Interviewer: How does a binder grip a surface where greasy side chains lie among charged and polar ones? That is the problem this small monomeric GTPase poses for a 79-residue minibinder.

The target is: MVATTEAPANTSALEAKKVVVVGSASSGKSALVQRNKSSLKIWCCGGHERYRALLEQFFVGASAVILCFDMLSTQSFQELPFWYNEFKRNSPDALAIIVGTKSDDADSIKVPVQDALKQAKEWSVEFRAVSSKTGMNVTELFDHVMTNLP

The starting binder is: SLNITPEEIREFFYDYKDQFLDTNDLSKKERKEFEKSFKEFMEDFEKLVKKNGGAKYVSEKQYEKYVKLFKKFVKKFLQ

Backbone model:
């Protein structure tokens, strides 16, 4: 039995405003972007400094950059400055937001919310905690991005 | 030395493809066009890899060629 649902006709994804989602390989960014219901064009990018020249292409024309880390992984949080610097180098006029994933597992949190808020304050960007597993705060994140694009 | 293997670059490109298709609601026609263009891009990439002669790590000159190829492909879909 085939479901008859198709997403409502929106602006083509190729014509939509571009959002880049970056972070370490383990940041949970893939699961986050899979929950996107907005008309935003999403470019999900993991990687390492050694891929820098390839990564530059992801930022071209970006209206927003989501800097992802896993709240269960101090390493993913410690890698955020690399991604922040790539954003600043390549698309400094884009809206930037720090997003902490896997926030639903409170007992396993390794990166306190206070550390993320401190980093966000230092960079003059917002911080949002989300859970791609439960969907908590994900719709709100993408709605916020949509309404605040430069 | 860049300490990047051709296999790691290939994985990077397939991760890009899979995530782009999973996160964007392309029409049937747009999806076909993207997948066709990606296939052609990967064929060109594999030709360059074969010319490399089996070295474990990609040289800086070869990496520049892969970057140029990827930039050209991405530019087509950045609009």
């Amino acid at each position: 039995m085939v479901a008859t649902t198709e997403a409502p006709a929106n602006t083509s994804a190729l014509e939509a405003k571009k959002v880049v989602v970056v972070g370490s390989a383990s940041s949970g960014k893939s699961a986050l972007v899979q929950r996107n219901k907005s008309s935003l064009k999403i470019w999900c990018c993991g990687g390492h400094e050694r891929y820098r020249a390839l990564l530059e292409q992801f930022f071209v024309g970006a209206s927003a950059v989501i800097l992802c880390f896993d709240m269960l992984s101090t390493q993913s949080f410690q890698e955020l400055p690399f991604w922040y610097n790539e954003f600043k180098r390549n698309s400094p006029d884009a809206l930037a937001i720090i997003v902490g994933t896997k926030s639903d597992d409170a007992d396993s949190i390794k990166v306190p919310v206070q550390d993320a808020l401190k980093q966000a304050k230092e960079w003059s960007v917002e911080f949002r905690a989300v859970s791609s597993k439960t969907g908590m705060n994900v719709t709100e994140l993408f709605d916020h991005v949509m309404t605040n694009l430069p | 030395s860049l300490n990047i293997t051709p296999e790691e670059i290939r994985e990077f490109f397939y991760d890009y493809k899979d995530q782009f298709l999973d996160t964007n609601d392309l029409s049937k026609k747009e999806r076909k066009e993207f997948e066709k263009s990606f296939k052609e891009f990967m064929e060109d990439f594999e030709k360059l890899v074969k010319k490399n002669g089996g070295a474990k790590y990609v040289s800086e000159k070869q990496y520049e060629k892969y970057v140029k190829l990827f930039k050209k492909f991405v530019k087509k879909f950045l609009q």

Designer: The site spans helical Leu54, Gln57 and Phe58, strand residues Lys41 and Trp43, and a loop carrying Arg50 and Tyr51. All structures and effects here come from a prediction model, and real binding may differ.

Interviewer: The first trial is F12M+F13K, in the binder's helix 1. Both phenylalanines touch target Leu54, and Phe12 also meets Tyr51, Leu55 and Phe58. Which binds more tightly, variant or starting design?

Designer: The start, by a wide predicted margin, so it remains the working design. The variant has no reliable pose. A charge beside target Leu54 may be costly, but either mutation could be responsible.

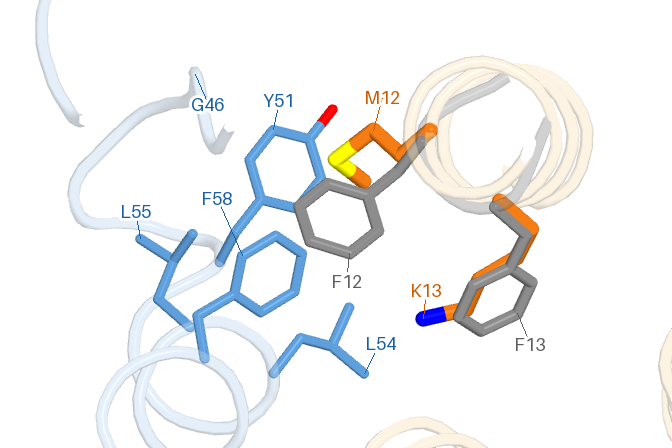
F12M+F13K overlaid on the earlier pose, with old side chains gray, new ones orange, and target residues including Leu54 and Phe58 blue. Dashes in these pictures mark polar contacts in a single prediction; the text goes by what most predictions agree on, which may be fewer bonds.

Interviewer: Binder Thr23 touches target Val33 and hydrogen-bonds to the Ile42 backbone, while loop residue Leu26 meets target Leu14. Is binding diminished in T23R+L26I?

Designer: No, it is predicted to be undiminished, and the working design stands. The binder shifts, Arg23 lies against target Trp43, and Ile26 has no steady partner, suggesting the old contacts are dispensable.

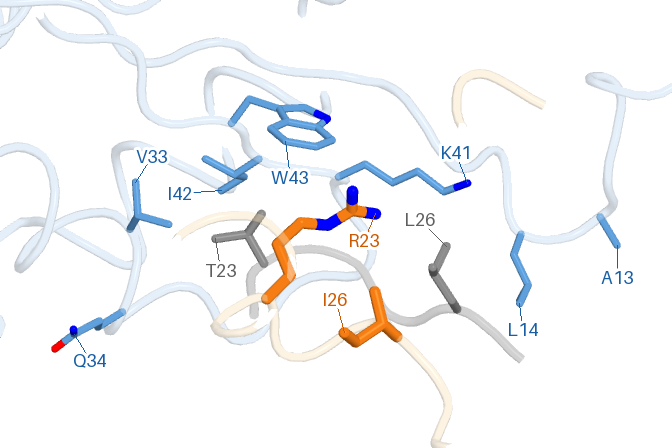
T23R+L26I near target Leu14, Val33 and Trp43.

Interviewer: F12D+D22E replaces that well-surrounded Phe12 and Asp22, which grazes target Gln34. Might this make a weaker binder?

Designer: Yes, weaker in the model, with no dependable placement. Burying a carboxylate among hydrophobic residues is the likely cost.

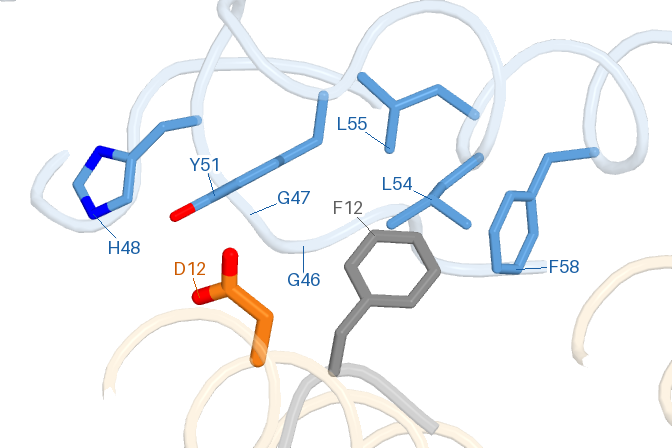
F12D near target Tyr51, Leu54 and Phe58.

Interviewer: In the binder's loop, Asp25 brushes target Ala13 and Leu26 touches target Leu14. Would D25W+L26V disrupt binding?

Designer: No, predicted binding looks undisturbed, though the pair is not kept. Neither new residue holds a contact, so this stretch probably contributes little.

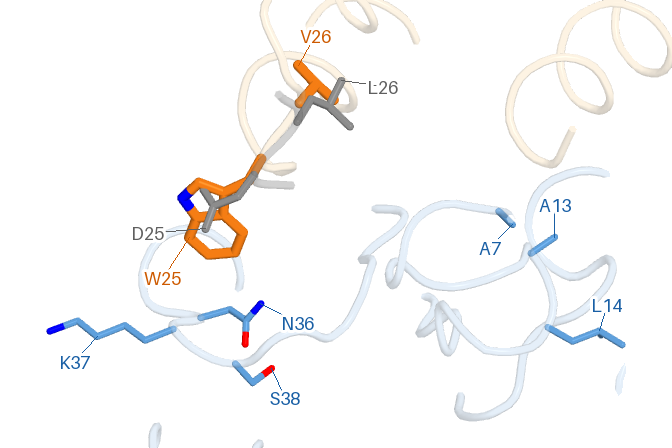
D25W+L26V near target Ala13 and Leu14.

Interviewer: On binder helix 3, Tyr63 hydrogen-bonds to the target's Arg50 backbone and touches its Leu54, while Val74 meets its Gln57. Does Y63W+V74K reduce affinity?

Designer: Yes, computed affinity decreases, and the pose is uncertain. Losing the tyrosine hydroxyl may matter, as may the added charge.

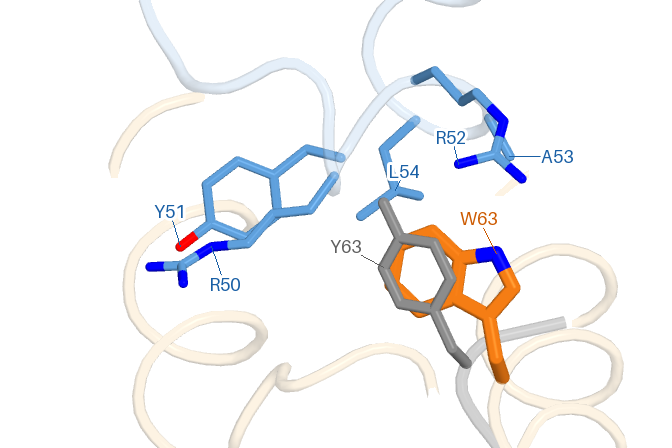
Y63W near target Arg50 and Leu54.

Interviewer: On that helix, Val67 rests on target Ala53 and Leu54, and Lys71 on target Gln57. Which binds more tightly, V67W+K71Q or the working design?

Designer: The working design, by far, in the prediction. The variant cannot be placed reliably; tryptophan may be too bulky against the target helix.

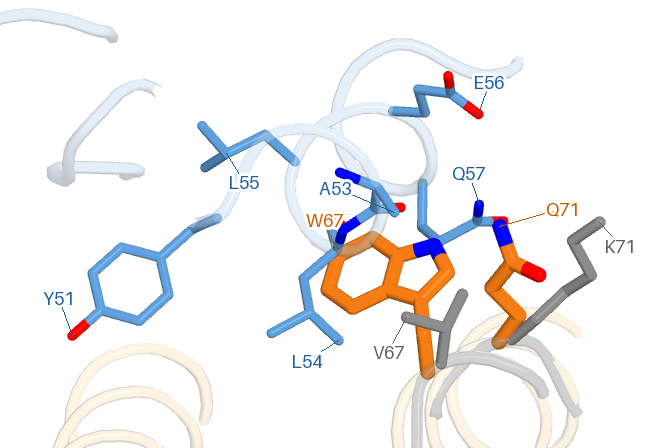
V67W+K71Q overlaid on the earlier pose, near target Ala53 and Gln57.

Interviewer: Phe70, also on helix 3, contacts target Leu54, Gln57 and Phe58. Is binding diminished with F70L?

Designer: No, modelled binding is about equal, and Phe70 stays. Leucine reaches the same three residues, so an aromatic ring seems unnecessary.

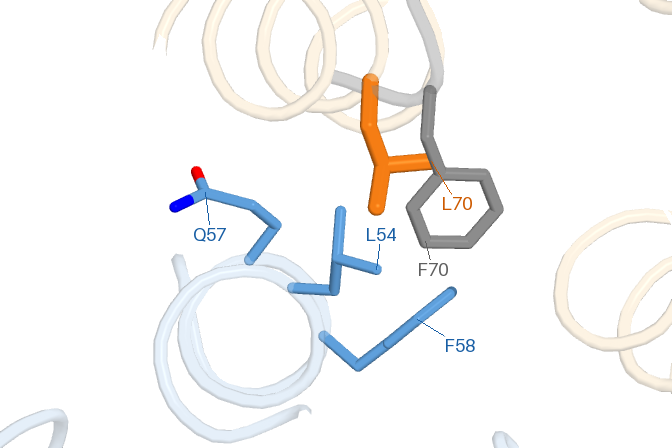
F70L near target Leu54, Gln57 and Phe58.

Interviewer: E8S+F70Y changes that phenylalanine and helix 1's Glu8, which forms a salt bridge with target Arg50. I wonder whether this binder is weaker.

Designer: Yes, it is predicted to be weaker. Ser8 hydrogen-bonds to target Tyr51, but the bridge is gone, and Tyr70 misses target Phe58. Either loss could explain it.

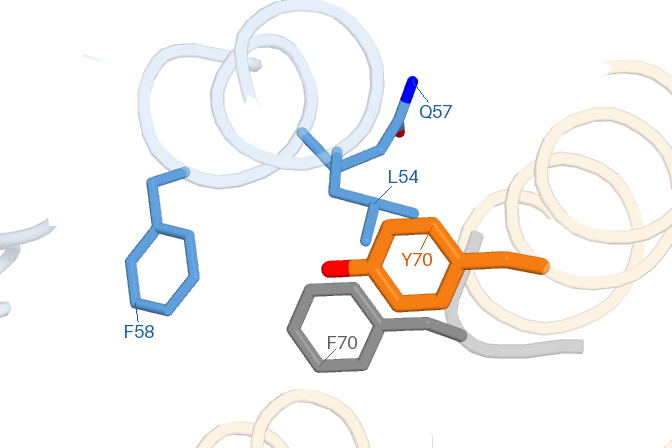
F70Y near target Leu54, Gln57 and Phe58.

Interviewer: Back to binder Phe12, among target Tyr51, Leu54, Leu55 and Phe58. Would F12I disrupt binding?

Designer: No, it greatly enhances predicted binding and joins the working design. Ile12 keeps all those partners except Leu55. The binder shifts, bringing Glu8 to target Tyr51 and Ile9 to target Leu54, while Thr23 leaves target Val33 and Ile42. A compact, branched hydrophobe may let helix 1 seat better.

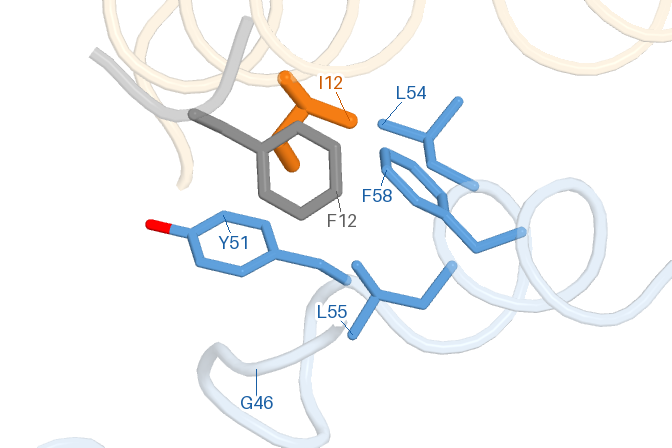
F12I near target Tyr51, Leu54 and Phe58.

Interviewer: Binder Gln19 now touches target Trp43 and Cys44, hydrogen-bonding to the latter's backbone, and Lys71 still meets target Gln57. Does Q19N+K71W reduce affinity?

Designer: Yes, expected affinity falls sharply, and no trustworthy pose emerges. Asparagine may be too short for that bond, though the tryptophan could also be responsible.

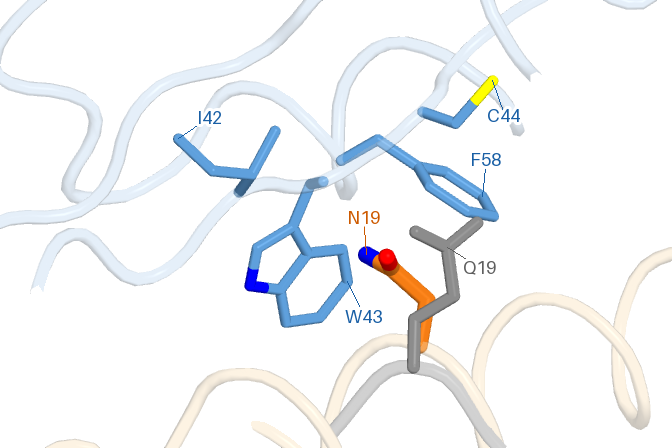
Q19N overlaid on the earlier pose, near target Trp43 and Cys44.

Interviewer: Binder Thr23 now touches target Lys41 and hydrogen-bonds to target Trp43; Leu78, in the binder's tail, meets target Val60. Which binds more tightly, T23V+L78Q or the working design?

Designer: The variant, the model predicts, so both mutations are kept. Val23 lies against target Lys41 and Trp43, and Gln78 still meets Val60. Valine may suit the ring and the lysine's carbon chain, while glutamine may tolerate solvent better, but their effects cannot be separated.

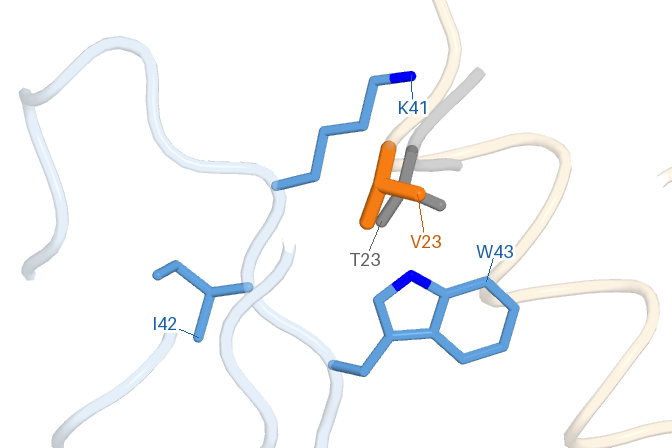
T23V near target Lys41 and Trp43.

Interviewer: Binder Lys71 lies against target Gln57. Is binding diminished by K71N alone?

Designer: Yes, predicted binding is diminished, although Asn71 hydrogen-bonds to Gln57 and binder Tyr16 gains contact there. Lysine's long chain may offer more than a hydrogen bond that competes with water.

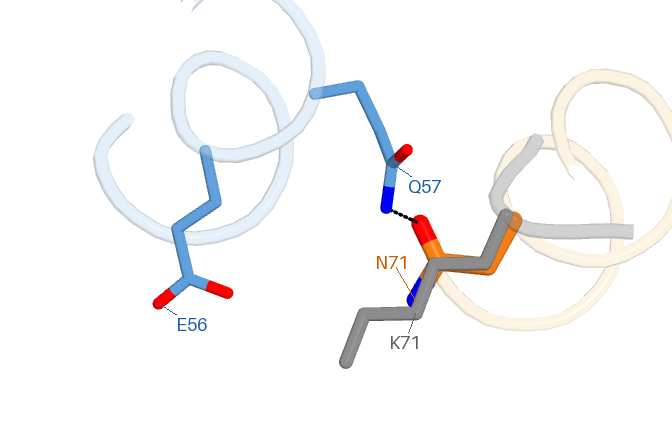
K71N near target Glu56 and Gln57.

Interviewer: Binder Tyr63 contacts the target's Arg50 backbone, Ala53 and Leu54, and binder Phe70 its Leu54 and Gln57. Might Y63N+F70Y make a weaker binder?

Designer: Yes, far weaker by prediction, with no settled pose. Asparagine probably cannot match tyrosine's reach and packing, though F70Y may contribute.

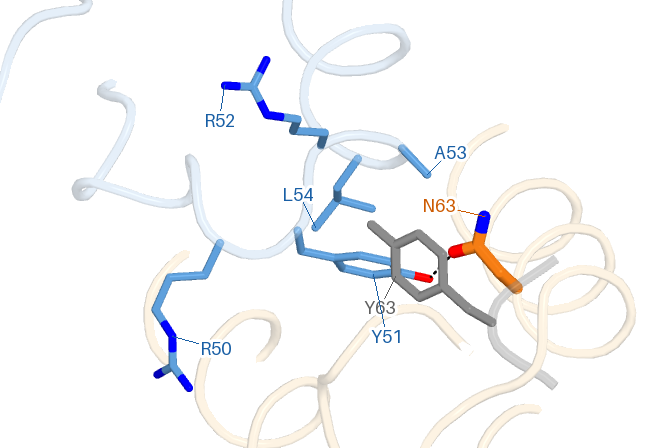
Y63N near target Arg50, Ala53 and Leu54.

Interviewer: Q19R+F70M alters the binder's contacts with target Trp43 and Cys44, and with Leu54 and Gln57. Would it disrupt binding?

Designer: Yes, severely, in the model. Met70 keeps its partners and adds target Phe58, but Arg19 turns to target Ser30, and the shifted binder loses Ile12's contact with target Leu54. Giving up glutamine's backbone bond may unseat helix 1.

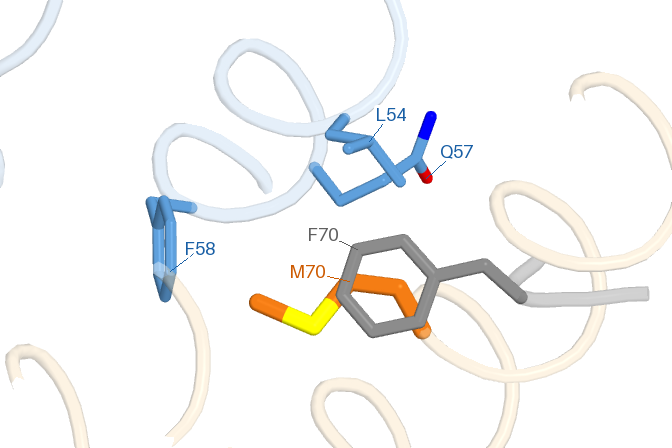
F70M near target Leu54, Gln57 and Phe58.

Interviewer: On helix 1, Ile9 touches target Leu54, and Val23 target Lys41 and Trp43. Does I9W+V23M reduce affinity?

Designer: Yes, computed affinity drops steeply. Without a reliable pose, crowding by the larger side chains is only a guess.

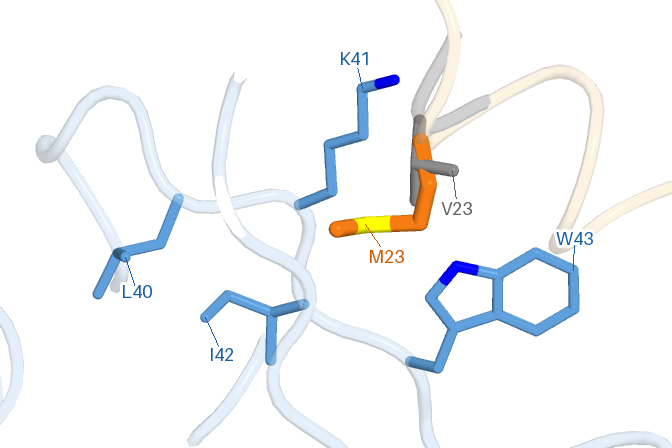
V23M overlaid on the earlier pose, near target Lys41 and Trp43.

Interviewer: Binder loop residue Asn24 hydrogen-bonds to target Lys41, and Val67 touches target Ala53 and Leu54. Which binds more tightly, N24E+V67A or the working design?

Designer: The variant is predicted to, and both mutations carry forward. Glu24 forms a salt bridge with target Lys41, while Ala67 touches only Ala53. The charge pair, a closer helix fit, or both could help.

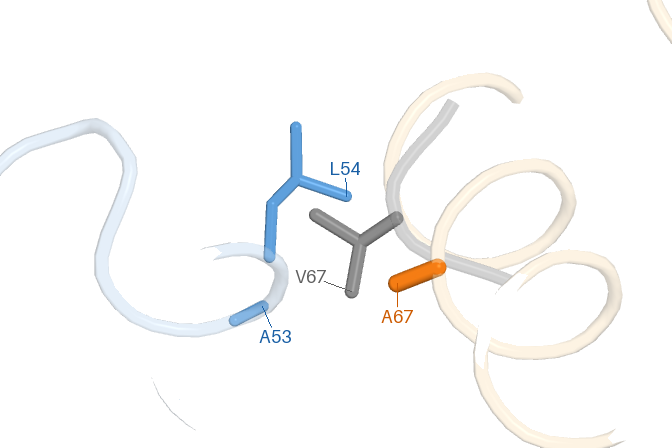
V67A near target Ala53 and Leu54.

Interviewer: Ile4, in the binder's opening loop, rests on target Arg50 and Tyr51. Is binding diminished with I4M?

Designer: No, modelled binding holds level, and Ile4 stays. Methionine keeps both contacts, so either hydrophobe seems adequate.

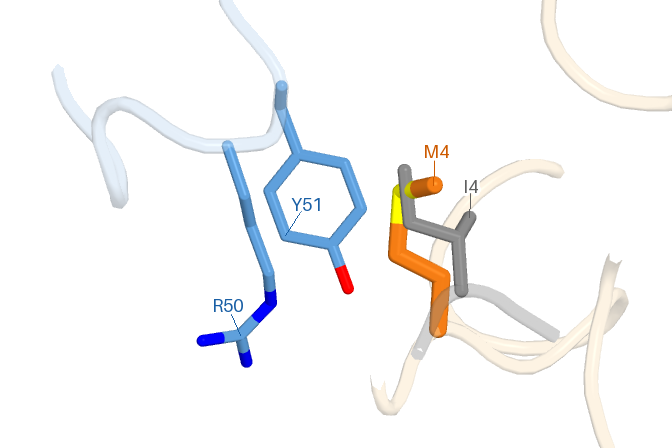
I4M near target Arg50 and Tyr51.

Interviewer: Which design is best overall?

Designer: The one carrying F12I+T23V+N24E+V67A+L78Q, predicted to bind far better than the start, with a confidently modelled interface.

Its sequence is: SLNITPEEIREIFYDYKDQFLDVEDLSKKERKEFEKSFKEFMEDFEKLVKKNGGAKYVSEKQYEKYAKLFKKFVKKFQQ

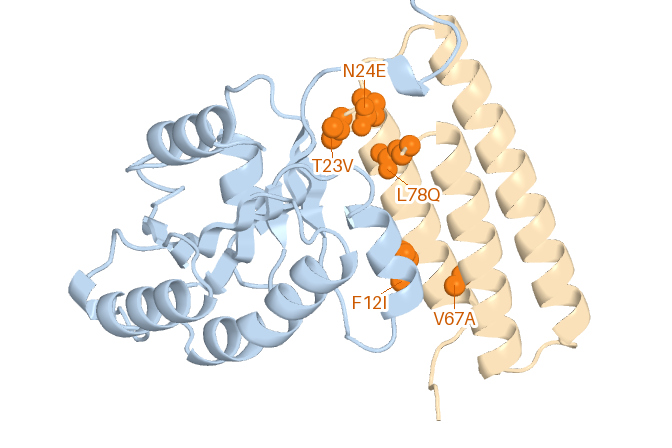
The final complex, target pale blue and binder pale orange, with mutated side chains as orange spheres.

Interviewer: What does this target want from a binder?

Designer: The predictions favor hydrophobic cover for target Tyr51, Leu54 and Phe58, most clearly isoleucine at binder position 12, with phenylalanine or leucine at 70. Binder Tyr16, Phe20 and Val23 cover target Trp43.

Around that core, they favor glutamates at 8 and 24 facing target Arg50 and Lys41, binder Gln19 and Tyr63 reaching the target backbone, a small residue at 67, and lysine over asparagine at 71. They discourage charge at 12 or 13 and tryptophan at 9 or 67. Apart from F12I, F70L and K71N, these preferences rest on paired mutations or contacts alone, so they are less certain.